Q: The target is a Bacillus GntR-family regulatory protein: MTYFKAVIDDTHHITKPIDKLIYTILYAGISNDTNSLSPSVSEIAMKARCSERTVRRALRTLQTLNLIDIKPRFDDYGQSTNLYTLLPIPTHFINGVTNGNEDSKEDVA
The starting binder is an antibody Fv: VH: QVQLVQSGAEVKKPGASVKVSCKASGYTSTYGDIHWVRQAPGQGLEWMGEIDPDNGLENYNEKFNTRVTMTRDTSTSTVYMELSSLRSEDTAVYYCVLEVDGGDDGGPVYWGQGTTVTVSS VL: DIQLTQSPSFLSASVGDRVTITCSASTSVEDLEWYQQKPGKAPKLLIYTASNLQSGVPSRFSGSGSGTEFTLTISSLQPEDFATYYCHQDIFIPETFGQGTKLEIK

Predicted complex (target, then binder):
């Protein structure tokens, strides 16, 4: 999977090991064609062996880097976890791998 | 123990800018996000934005997007918030907030003492 | 933006009372926090992730709820609990606070 390899191989954009781990946890949880899943923050924290605050910071970093999208979910009970979608890897993550062109067009969503 | 010390009170005229500093003192082996939150007199709390001191990534409340800039100086453990084109409704107490990555208990949250900014003609 | 609406906006109660403050979110949120703010002071975190008690906070404080509806409960009100209470969400940008609930002790 090119998404996962690009994130693991990155040495420029993801500066914290825990952020890579949390991406890996999300990736490993994908079981469908939509590249999405809805774990609780508590489940992610338990798997990452870190605090929920660290999970939230990490998720925000991944979102800011356009690696994931985060959407609220709402059901009839008002209970839901967020929907996380793993996005296509932004071209600037792979520019040094492919051709070094920072201007390559890849939509961030 | 971590402590956030903010710069002193400011009085400004409309149209000016203000730059508030927030210095983390005490030893930490890990930084979290630094946020800025303001509170107008008699009003609630309003999130202005954040900066990650490790990777420099910034997020701003779009209400302030063109007027607020956050910067950091890692050598002095200081972050800055600059608000430009001041208006009377920007009169508020400005807080910096540090969320430290914690292993076991949700991580400590530290608040600076607040910086009063008064905008008056 | 996620709007958080607290109820009531003002509350008066006696020492020893059980007090409940509610927070309603405009969409489902997972990460609701509760803050206490006393006059002239910075806010203090009480509850994180809806129901977890922050270290050093008295056990008379508790949080519950999920989705769009959350509550903060003080099981036996003490004189030092007069303050303004805010709910806060911090997963969606911009982060937002409820309008506050001012609690007066009688």
């Amino acid at each position: 999977m090119t998404y996962f390899k690009a994130v693991i191989d990155d040495t420029h954009h993801i500066t914290k090991p825990i952020d890579k781990l949390i991406y890996t946890i999300l990736y490993a949880g994908i079981s469908n064609d939509t590249n999405s899943l809805s774990p609780s923050v508590s489940e992610i924290a338990m798997k990452a062996r870190c605090s929920e605050r660290t999970v939230r910071r990490a998720l925000r970093t991944l979102q800011t880097l356009n690696l994931i999208d985060i959407k609220p979910r709402f059901d009839d009970y008002g209970q839901s976890t967020n929907l996380y979608t793993l996005l296509p890897i932004p071209t600037h993550f792979i520019n040094g791998v492919t051709n070094g062109n920072e201007d390559s067009k890849e939509d961030v969503a | 123990q971590v402590q956030l010390v903010q710069s002193g009170a400011e009085v400004k005229k409309p149209g000016a800018s203000v730059k508030v500093s927030c210095k983390a003192s005490g030893y930490t082996s890990t930084y979290g996000d630094i946020h800025w939150v303001r509170q107008a007199p008699g009003q609630g709390l309003e999130w202005m934005g954040e900066i990650d001191p490790d990777n420099g990534l910034e997020n701003y409340n779009e209400k302030f997007n063109t007027r607020v800039t956050m910067t950091r100086d890692t050598s002095t453990s200081t972050v800055y918030m600059e608000l430009s084109s001041l208006r009377s409704e920007d009169t508020a107490v400005y807080y910096c907030v540090l969320e430290v990555d914690g292993g076991d208990d949700g991580g400590p949250v530290y608040w600076g003492q607040g910086t009063t900014v008064t905008v008056s003609s | 933006d996620i709007q958080l609406t607290q109820s009531p906006s003002f509350l008066s109660a006696s020492v020893g009372d059980r007090v409940t403050i509610t927070c309603s979110a405009s969409t489902s949120v997972e990460d609701l926090e509760w803050y206490q703010q006393k006059p002239g002071k910075a806010p203090k975190l009480l509850i994180y992730t809806a129901s977890n008690l922050q270290s050093g906070v008295p056990s008379r404080f508790s949080g519950s709820g999920s989705g769009t509806e959350f509550t903060l409960t003080i099981s036996s009100l003490q004189p030092e609990d007069f303050a303004t209470y805010y709910c806060h969400q911090d997963i969606f940008i911009p982060e937002t606070f409820g309008q506050g609930t001012k609690l007066e002790i009688k």
Where do they meet?

A: Mainly along a target helix carrying Arg53, Arg56, Arg57 and Arg60, which face acidic antibody loops. Heavy CDR2 also reaches target Thr15 and Lys16, while the light chain covers a nonpolar patch around target Ile70, Pro72 and Phe74. All structures and binding outcomes here are computed, not measured. Antibody residues are labelled heavy or light and numbered sequentially along each chain; the rest are the target's.

Q: Do heavy Tyr31Asp and light Ile91Phe compromise recognition?

A: No, predicted recognition is about the same, so the starting design remains the incumbent, the best so far. Heavy position 31 has no stable contact either way. Light Ile91 rests against Arg56, whereas the larger phenylalanine also reaches Leu59, Ile70 and Asn82, and its backbone hydrogen-bonds to Arg60. The contacts don't explain why this brings no net benefit.

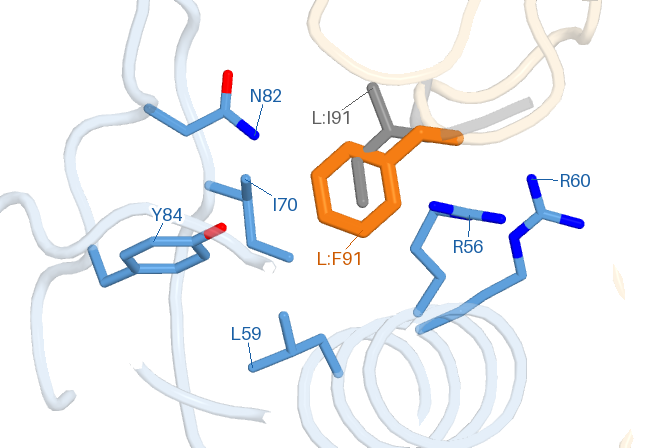
Light Ile91Phe, old side chain gray and new orange, with target Arg56, Leu59, Arg60, Ile70 and Asn82 in blue. The close-ups each come from a single predicted structure, whose polar contacts are dashed; some don't hold up in repeat predictions, and the text doesn't count them.

Q: Should heavy Gly107Pro with light Asp90Asn go into affinity maturation?

A: No; the pair is predicted to undermine binding. Heavy Pro107 leans on Arg53, which glycine only grazed. In light CDR3, the neutral amide trades a salt bridge with Arg56 for a hydrogen bond. Lost charge or a stiffer heavy CDR3 could be costly in this setting, but the two aren't separated.

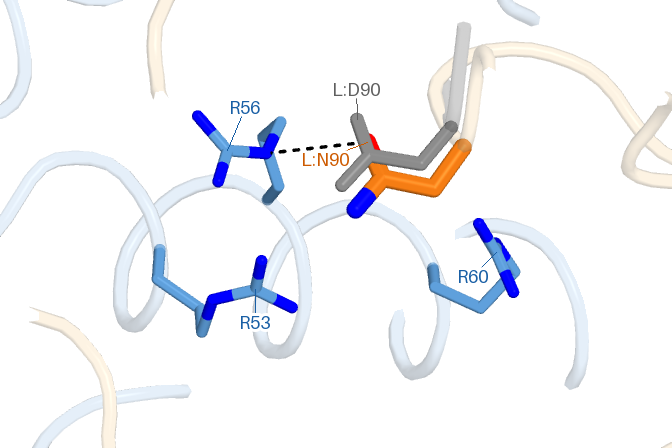
Light Asp90Asn with target Arg53, Arg56 and Arg60.

Q: Does the variant with heavy Glu58Ile and heavy Gly103Asp bind more tightly or more loosely?

A: More tightly, by prediction, and it becomes the incumbent. Heavy Ile58 brushes Thr64, where glutamate had no lasting contact, and heavy Asp103 skims Arg49, Cys50 and Ser51 as glycine did. Neighbouring heavy Asp104 gains a backbone hydrogen bond to Ser51, so the benefit may be indirect, through loop positioning.

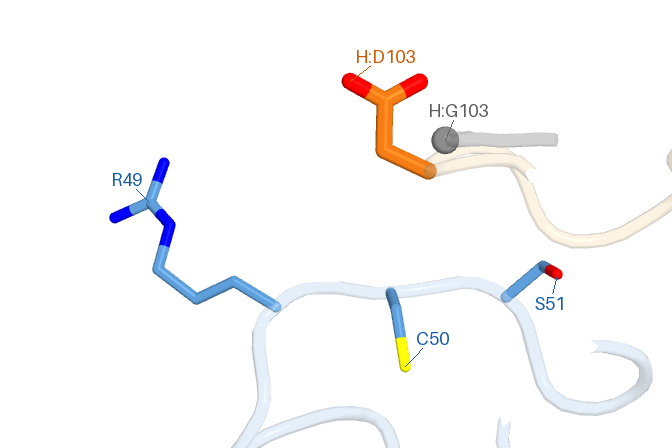
Heavy Gly103Asp with target Arg49, Cys50 and Ser51.

Q: Heavy Gly32Asn, light Asp31Glu and light Ile93Tyr: gain, loss or wash?

A: A predicted loss. Heavy position 32 stays at the fringe of Arg57. Light Tyr93 keeps the Arg60 contact and adds a hydrogen bond to Thr64. The longer light Glu31 reaches Val41 and forms a salt bridge with Arg56, but approaches the like-charged Glu52. That repulsion, and a lost bridge between heavy Asp101 and Arg57, may outweigh the additions.

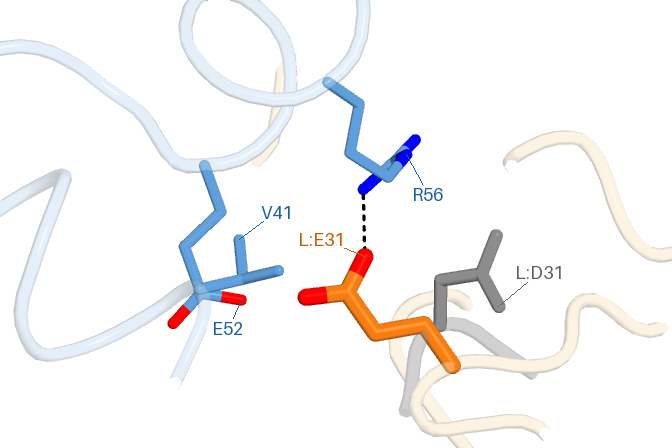
Light Asp31Glu with target Val41, Glu52 and Arg56.

Q: Do heavy Asp105Asn and light Phe92Asn compromise recognition?

A: Yes, modelled recognition suffers. Light Phe92 lies against Ile70, Lys71, Pro72 and Asn82; asparagine gives these up and only grazes Arg60. Heavy position 105 loses just a faint contact with Ser51 and Glu52, so removing the ring from a largely nonpolar surface seems the likelier cause.

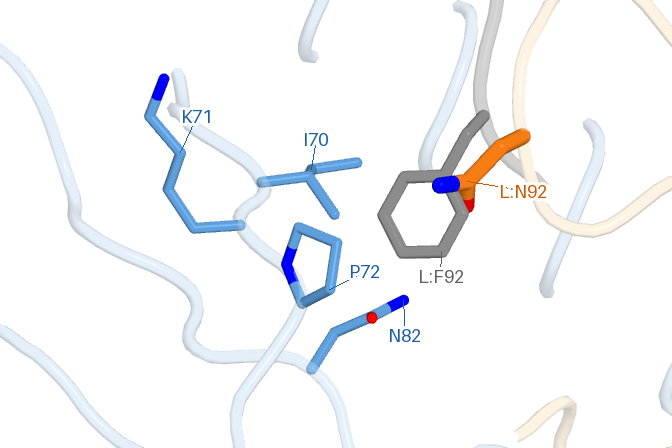
Light Phe92Asn with target Ile70, Lys71, Pro72 and Asn82.

Q: Should heavy Asp103Gln with light Glu30His go forward?

A: No; binding is expected to weaken. Heavy position 103 stays marginal. In light CDR1, glutamate contacts Ser40, Val41 and Thr81 and hydrogen-bonds to the Val41 backbone, while histidine bonds to Asn82 and the Ser80 backbone instead. These may be poor replacements, and heavy Asp104 also loses its bond to Ser51.

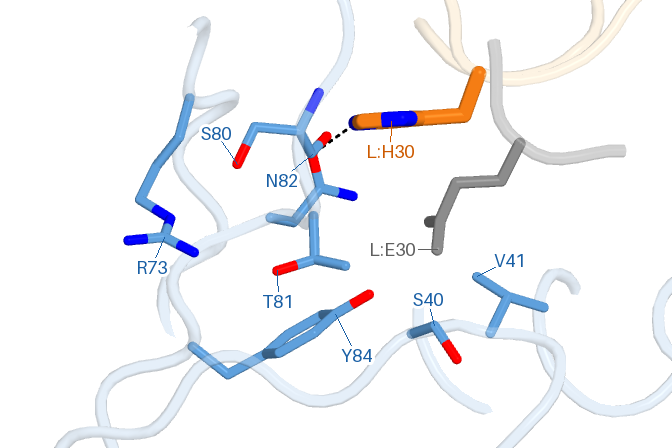
Light Glu30His with target Ser40, Val41, Ser80, Thr81 and Asn82.

Q: With heavy Asp104Gly and light Thr49Asp, is binding tighter or looser?

A: Neither; computed binding about matches the incumbent, which stays. Heavy position 104 loses its backbone bond to Ser51. In light CDR2, threonine's hydrogen bonds to Glu52 and Arg56 give way to a salt bridge with Arg56 and a like charge beside Glu52. Attraction and repulsion plausibly cancel.

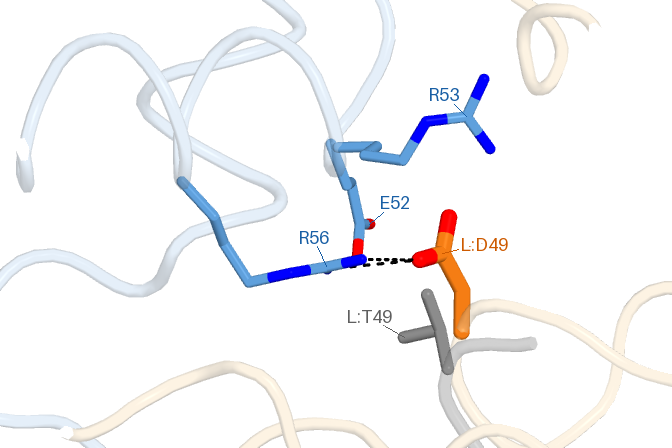
Light Thr49Asp with target Glu52, Arg53 and Arg56.

Q: Quick check on heavy Asp105Gly with light Ile93Gly: gain, loss or wash?

A: A large predicted loss. In the incumbent, light Ile93 rests on Arg60 and heavy Asp105 skirts Ser51 and Glu52. The variant cannot be placed reliably on the target, so its contacts are unknown. Glycines remove side chains and add flexibility, which might unsettle both CDR3 loops.

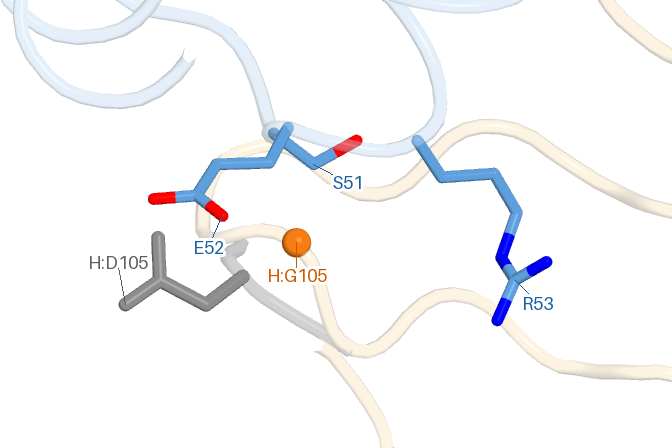
Heavy Asp105Gly, overlaid on the incumbent's pose, with target Ser51, Glu52 and Arg53.

Q: Do heavy Tyr31Ser, heavy Asp52Glu and light Glu30Arg compromise recognition?

A: Yes, severely in the prediction. Heavy Ser31 gives up most of tyrosine's contact with Lys16. Heavy Glu52 keeps the Lys16 salt bridge and adds bonds to Arg57 and Thr61, but nears the negative Asp19. Light Arg30 leaves Ser40, Val41 and Thr81 for Gln79. Reversing that charge near an arginine-rich site is a plausible culprit, though not an isolated one.

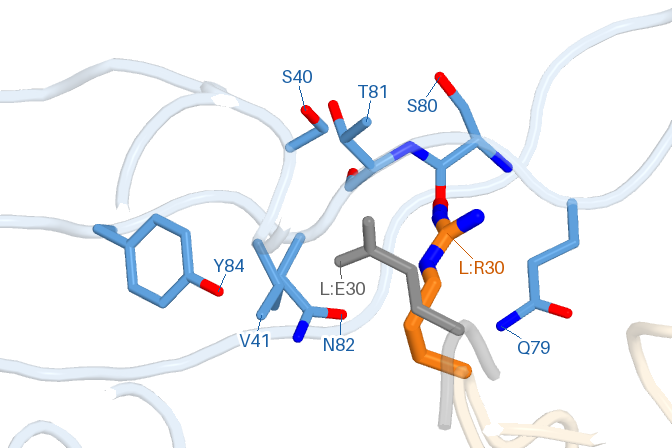
Light Glu30Arg with target Ser40, Val41, Gln79 and Thr81.

Q: Do heavy Tyr31Asp, Asp103Lys and Asp104Ser belong in affinity maturation?

A: They are optional; predicted binding hardly moves, and the incumbent stays. Heavy position 31 still meets Lys16, heavy position 103 still only skims Arg49 through Ser51, and heavy Ser104 drops the backbone bond to Ser51. In this pose, that edge of heavy CDR3 appears tolerant of charge changes.

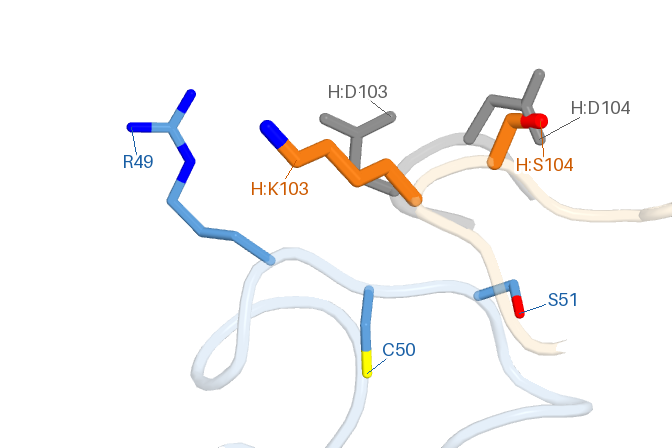
Heavy Asp103Lys and Asp104Ser with target Arg49, Cys50 and Ser51.

Q: Do heavy Asp104Ser, light Asp90Asn and light Ile91Phe tighten or loosen binding?

A: They tighten it in the model, and all three join the incumbent. Light Phe91 extends beyond Arg56 to Leu59, Ile70, Asn82 and Tyr84, with a backbone bond to Arg60. Light Asn90 keeps its own backbone bond to Arg60 but loses the Arg56 bridge, and heavy Ser104 loses the Ser51 bond. Aromatic packing may drive the gain, but each substitution appeared earlier without an improvement, so the combination seems to matter.

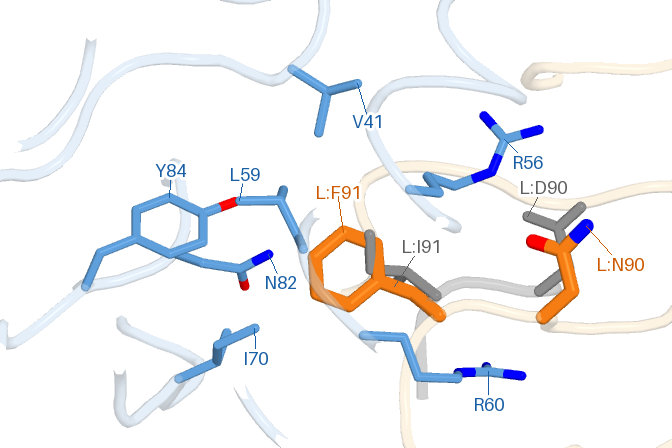
Light Ile91Phe and Asp90Asn with target Arg56, Leu59, Arg60, Ile70, Asn82 and Tyr84.

Q: Heavy Asp33Tyr with heavy Asp101Ile: gain, loss or wash?

A: A computed loss. Heavy Tyr33 lies against Arg57, as aspartate did. Heavy Ile101 keeps contact with Thr54 and Arg57 and adds Arg53, but cannot retain the Arg57 salt bridge. Removing both acids beside that arginine may cost too much, although heavy Glu50 now pairs with it.

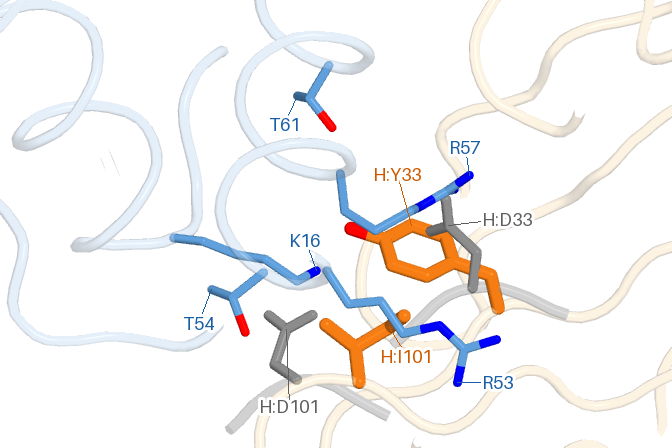
Heavy Asp101Ile and Asp33Tyr with target Arg53, Thr54, Arg57 and Thr61.

Q: Does heavy Asp33Tyr with heavy Gly107Pro compromise recognition?

A: No, predicted recognition improves, making this the incumbent. Heavy Tyr33 keeps the Arg57 contact and hydrogen-bonds to Thr61, while heavy Pro107 loses glycine's backbone bond to Arg53. The pose shifts: heavy Glu50 and Glu99 form salt bridges with Arg57, and the heavy Thr30 backbone bonds to Lys16. Both substitutions were in losing variants before, so the benefit may lie in this joint rearrangement.

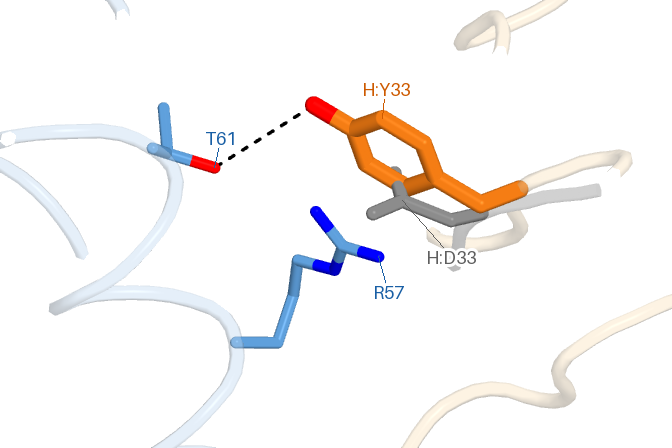
Heavy Asp33Tyr with target Arg57 and Thr61.

Q: Should light Asp31Ser and light Ile93Leu go forward?

A: They are optional; binding is expected to be similar, so the incumbent stands. Leucine rests on Arg60 as isoleucine does, preserving an aliphatic surface. Light Ser31 forfeits the Arg56 salt bridge, perhaps affordable because light Glu30 also pairs with that arginine.

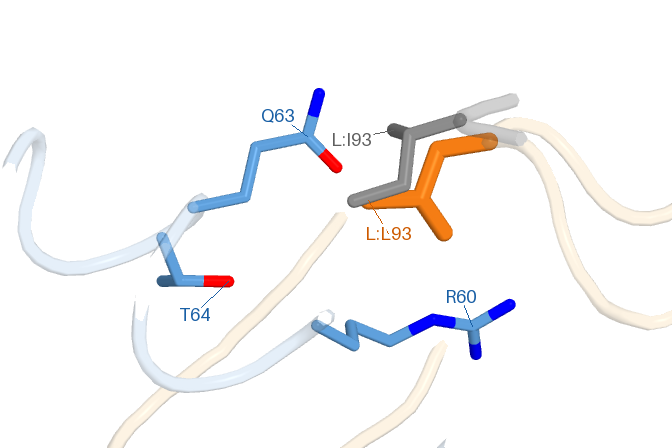
Light Ile93Leu with target Arg60, Gln63 and Thr64.

Q: Is the variant with heavy Asp103Ser and light Phe91Ile tighter or looser?

A: Looser, by prediction. In the incumbent's shifted pose, heavy Asp103 sits against Cys50 and hydrogen-bonds to Ser51 and Thr54; serine merely brushes Thr54. Light Ile91 keeps Arg56 but lacks the ring's reach to Leu59, Arg60 and Ile70. Either loss could account for the decline.

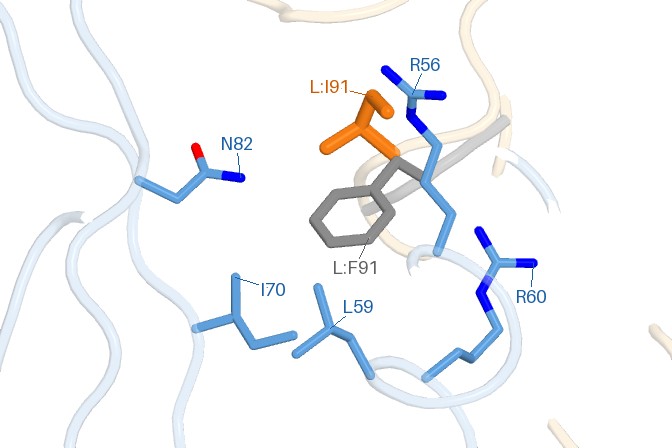
Light Phe91Ile with target Arg56, Leu59, Arg60 and Ile70.

Q: Heavy Leu57Phe with heavy Gly102Thr: gain, loss or wash?

A: A large modelled loss. Heavy Phe57 keeps Thr64 and exchanges target Asn101 for Leu65, while the backbone bond at heavy position 102 moves from Ser51 to Arg53. The pose shifts, and heavy Thr30, Tyr31 and Asp54 lose interactions with Lys16. Extra bulk at either position may displace the heavy loops.

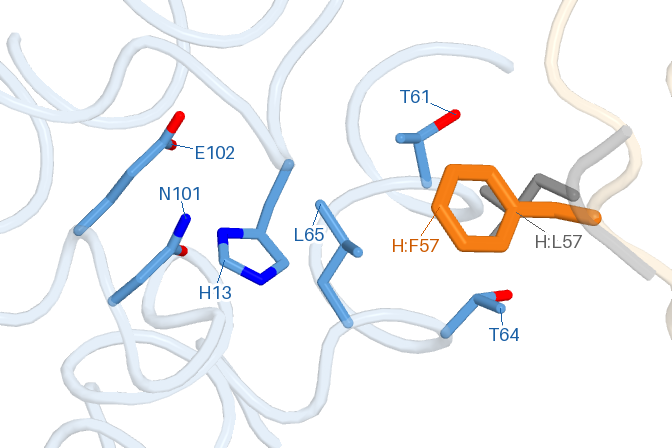
Heavy Leu57Phe with target Thr64, Leu65 and Asn101.

Q: Do heavy Asn55Ile and heavy Asp101Glu compromise recognition?

A: Yes, recognition is predicted to weaken. Isoleucine cannot make asparagine's hydrogen bond to Thr15. Heavy Glu101 trades a backbone bond to Arg53 for a salt bridge with Lys16, which loses its bonds to heavy Thr30 and Asp54. The longer acid may compete for a lysine that already has partners.

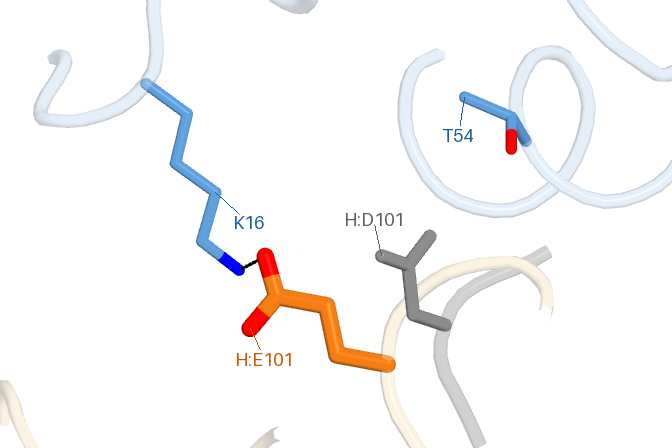
Heavy Asp101Glu with target Lys16 and Thr54.

Q: Which design is best overall?

A: The one carrying heavy Asp33Tyr, Glu58Ile, Gly103Asp, Asp104Ser and Gly107Pro, with light Asp90Asn and Ile91Phe. Its interface is confidently modelled, and it is predicted to bind far better than the start.
Its sequence is: VH: QVQLVQSGAEVKKPGASVKVSCKASGYTSTYGYIHWVRQAPGQGLEWMGEIDPDNGLINYNEKFNTRVTMTRDTSTSTVYMELSSLRSEDTAVYYCVLEVDGDSDGPPVYWGQGTTVTVSS VL: DIQLTQSPSFLSASVGDRVTITCSASTSVEDLEWYQQKPGKAPKLLIYTASNLQSGVPSRFSGSGSGTEFTLTISSLQPEDFATYYCHQNFFIPETFGQGTKLEIK

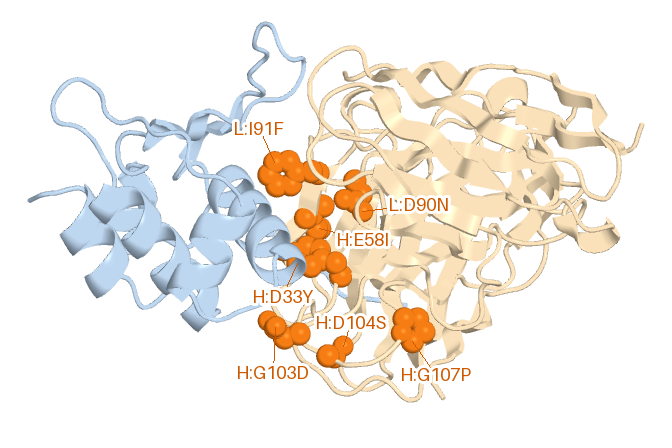
The final complex, target pale blue and binder pale orange, with side chains that differ from the start as orange spheres.

Q: What does this target want from a binder?

A: The predictions favor well-placed acids: heavy Glu50 and Glu99 at Arg57, heavy Glu50 and light Glu95 at Arg60, light Glu30 at Arg56, and heavy Asp52 and Asp54 at Lys16. Not every acid is needed, since light Asp90 and heavy Asp33 disappear in improved variants.

They also favor aromatic rings, with light Phe91 against Leu59 and Ile70, light Phe92 on Pro72 and heavy Tyr33 along Arg57. An aliphatic side chain suits light position 93, while heavy Asn55 and Asp103 supply hydrogen bonds at the edges.

They disfavor glycines at light 93 and heavy 105 together, histidine or arginine at light 30, combined bulk at heavy 57 and 102, and replacing heavy Asp101. Acids brought near target Glu52 show no benefit. Because every variant combines substitutions, these preferences are inferences that depend on the accompanying changes and the pose.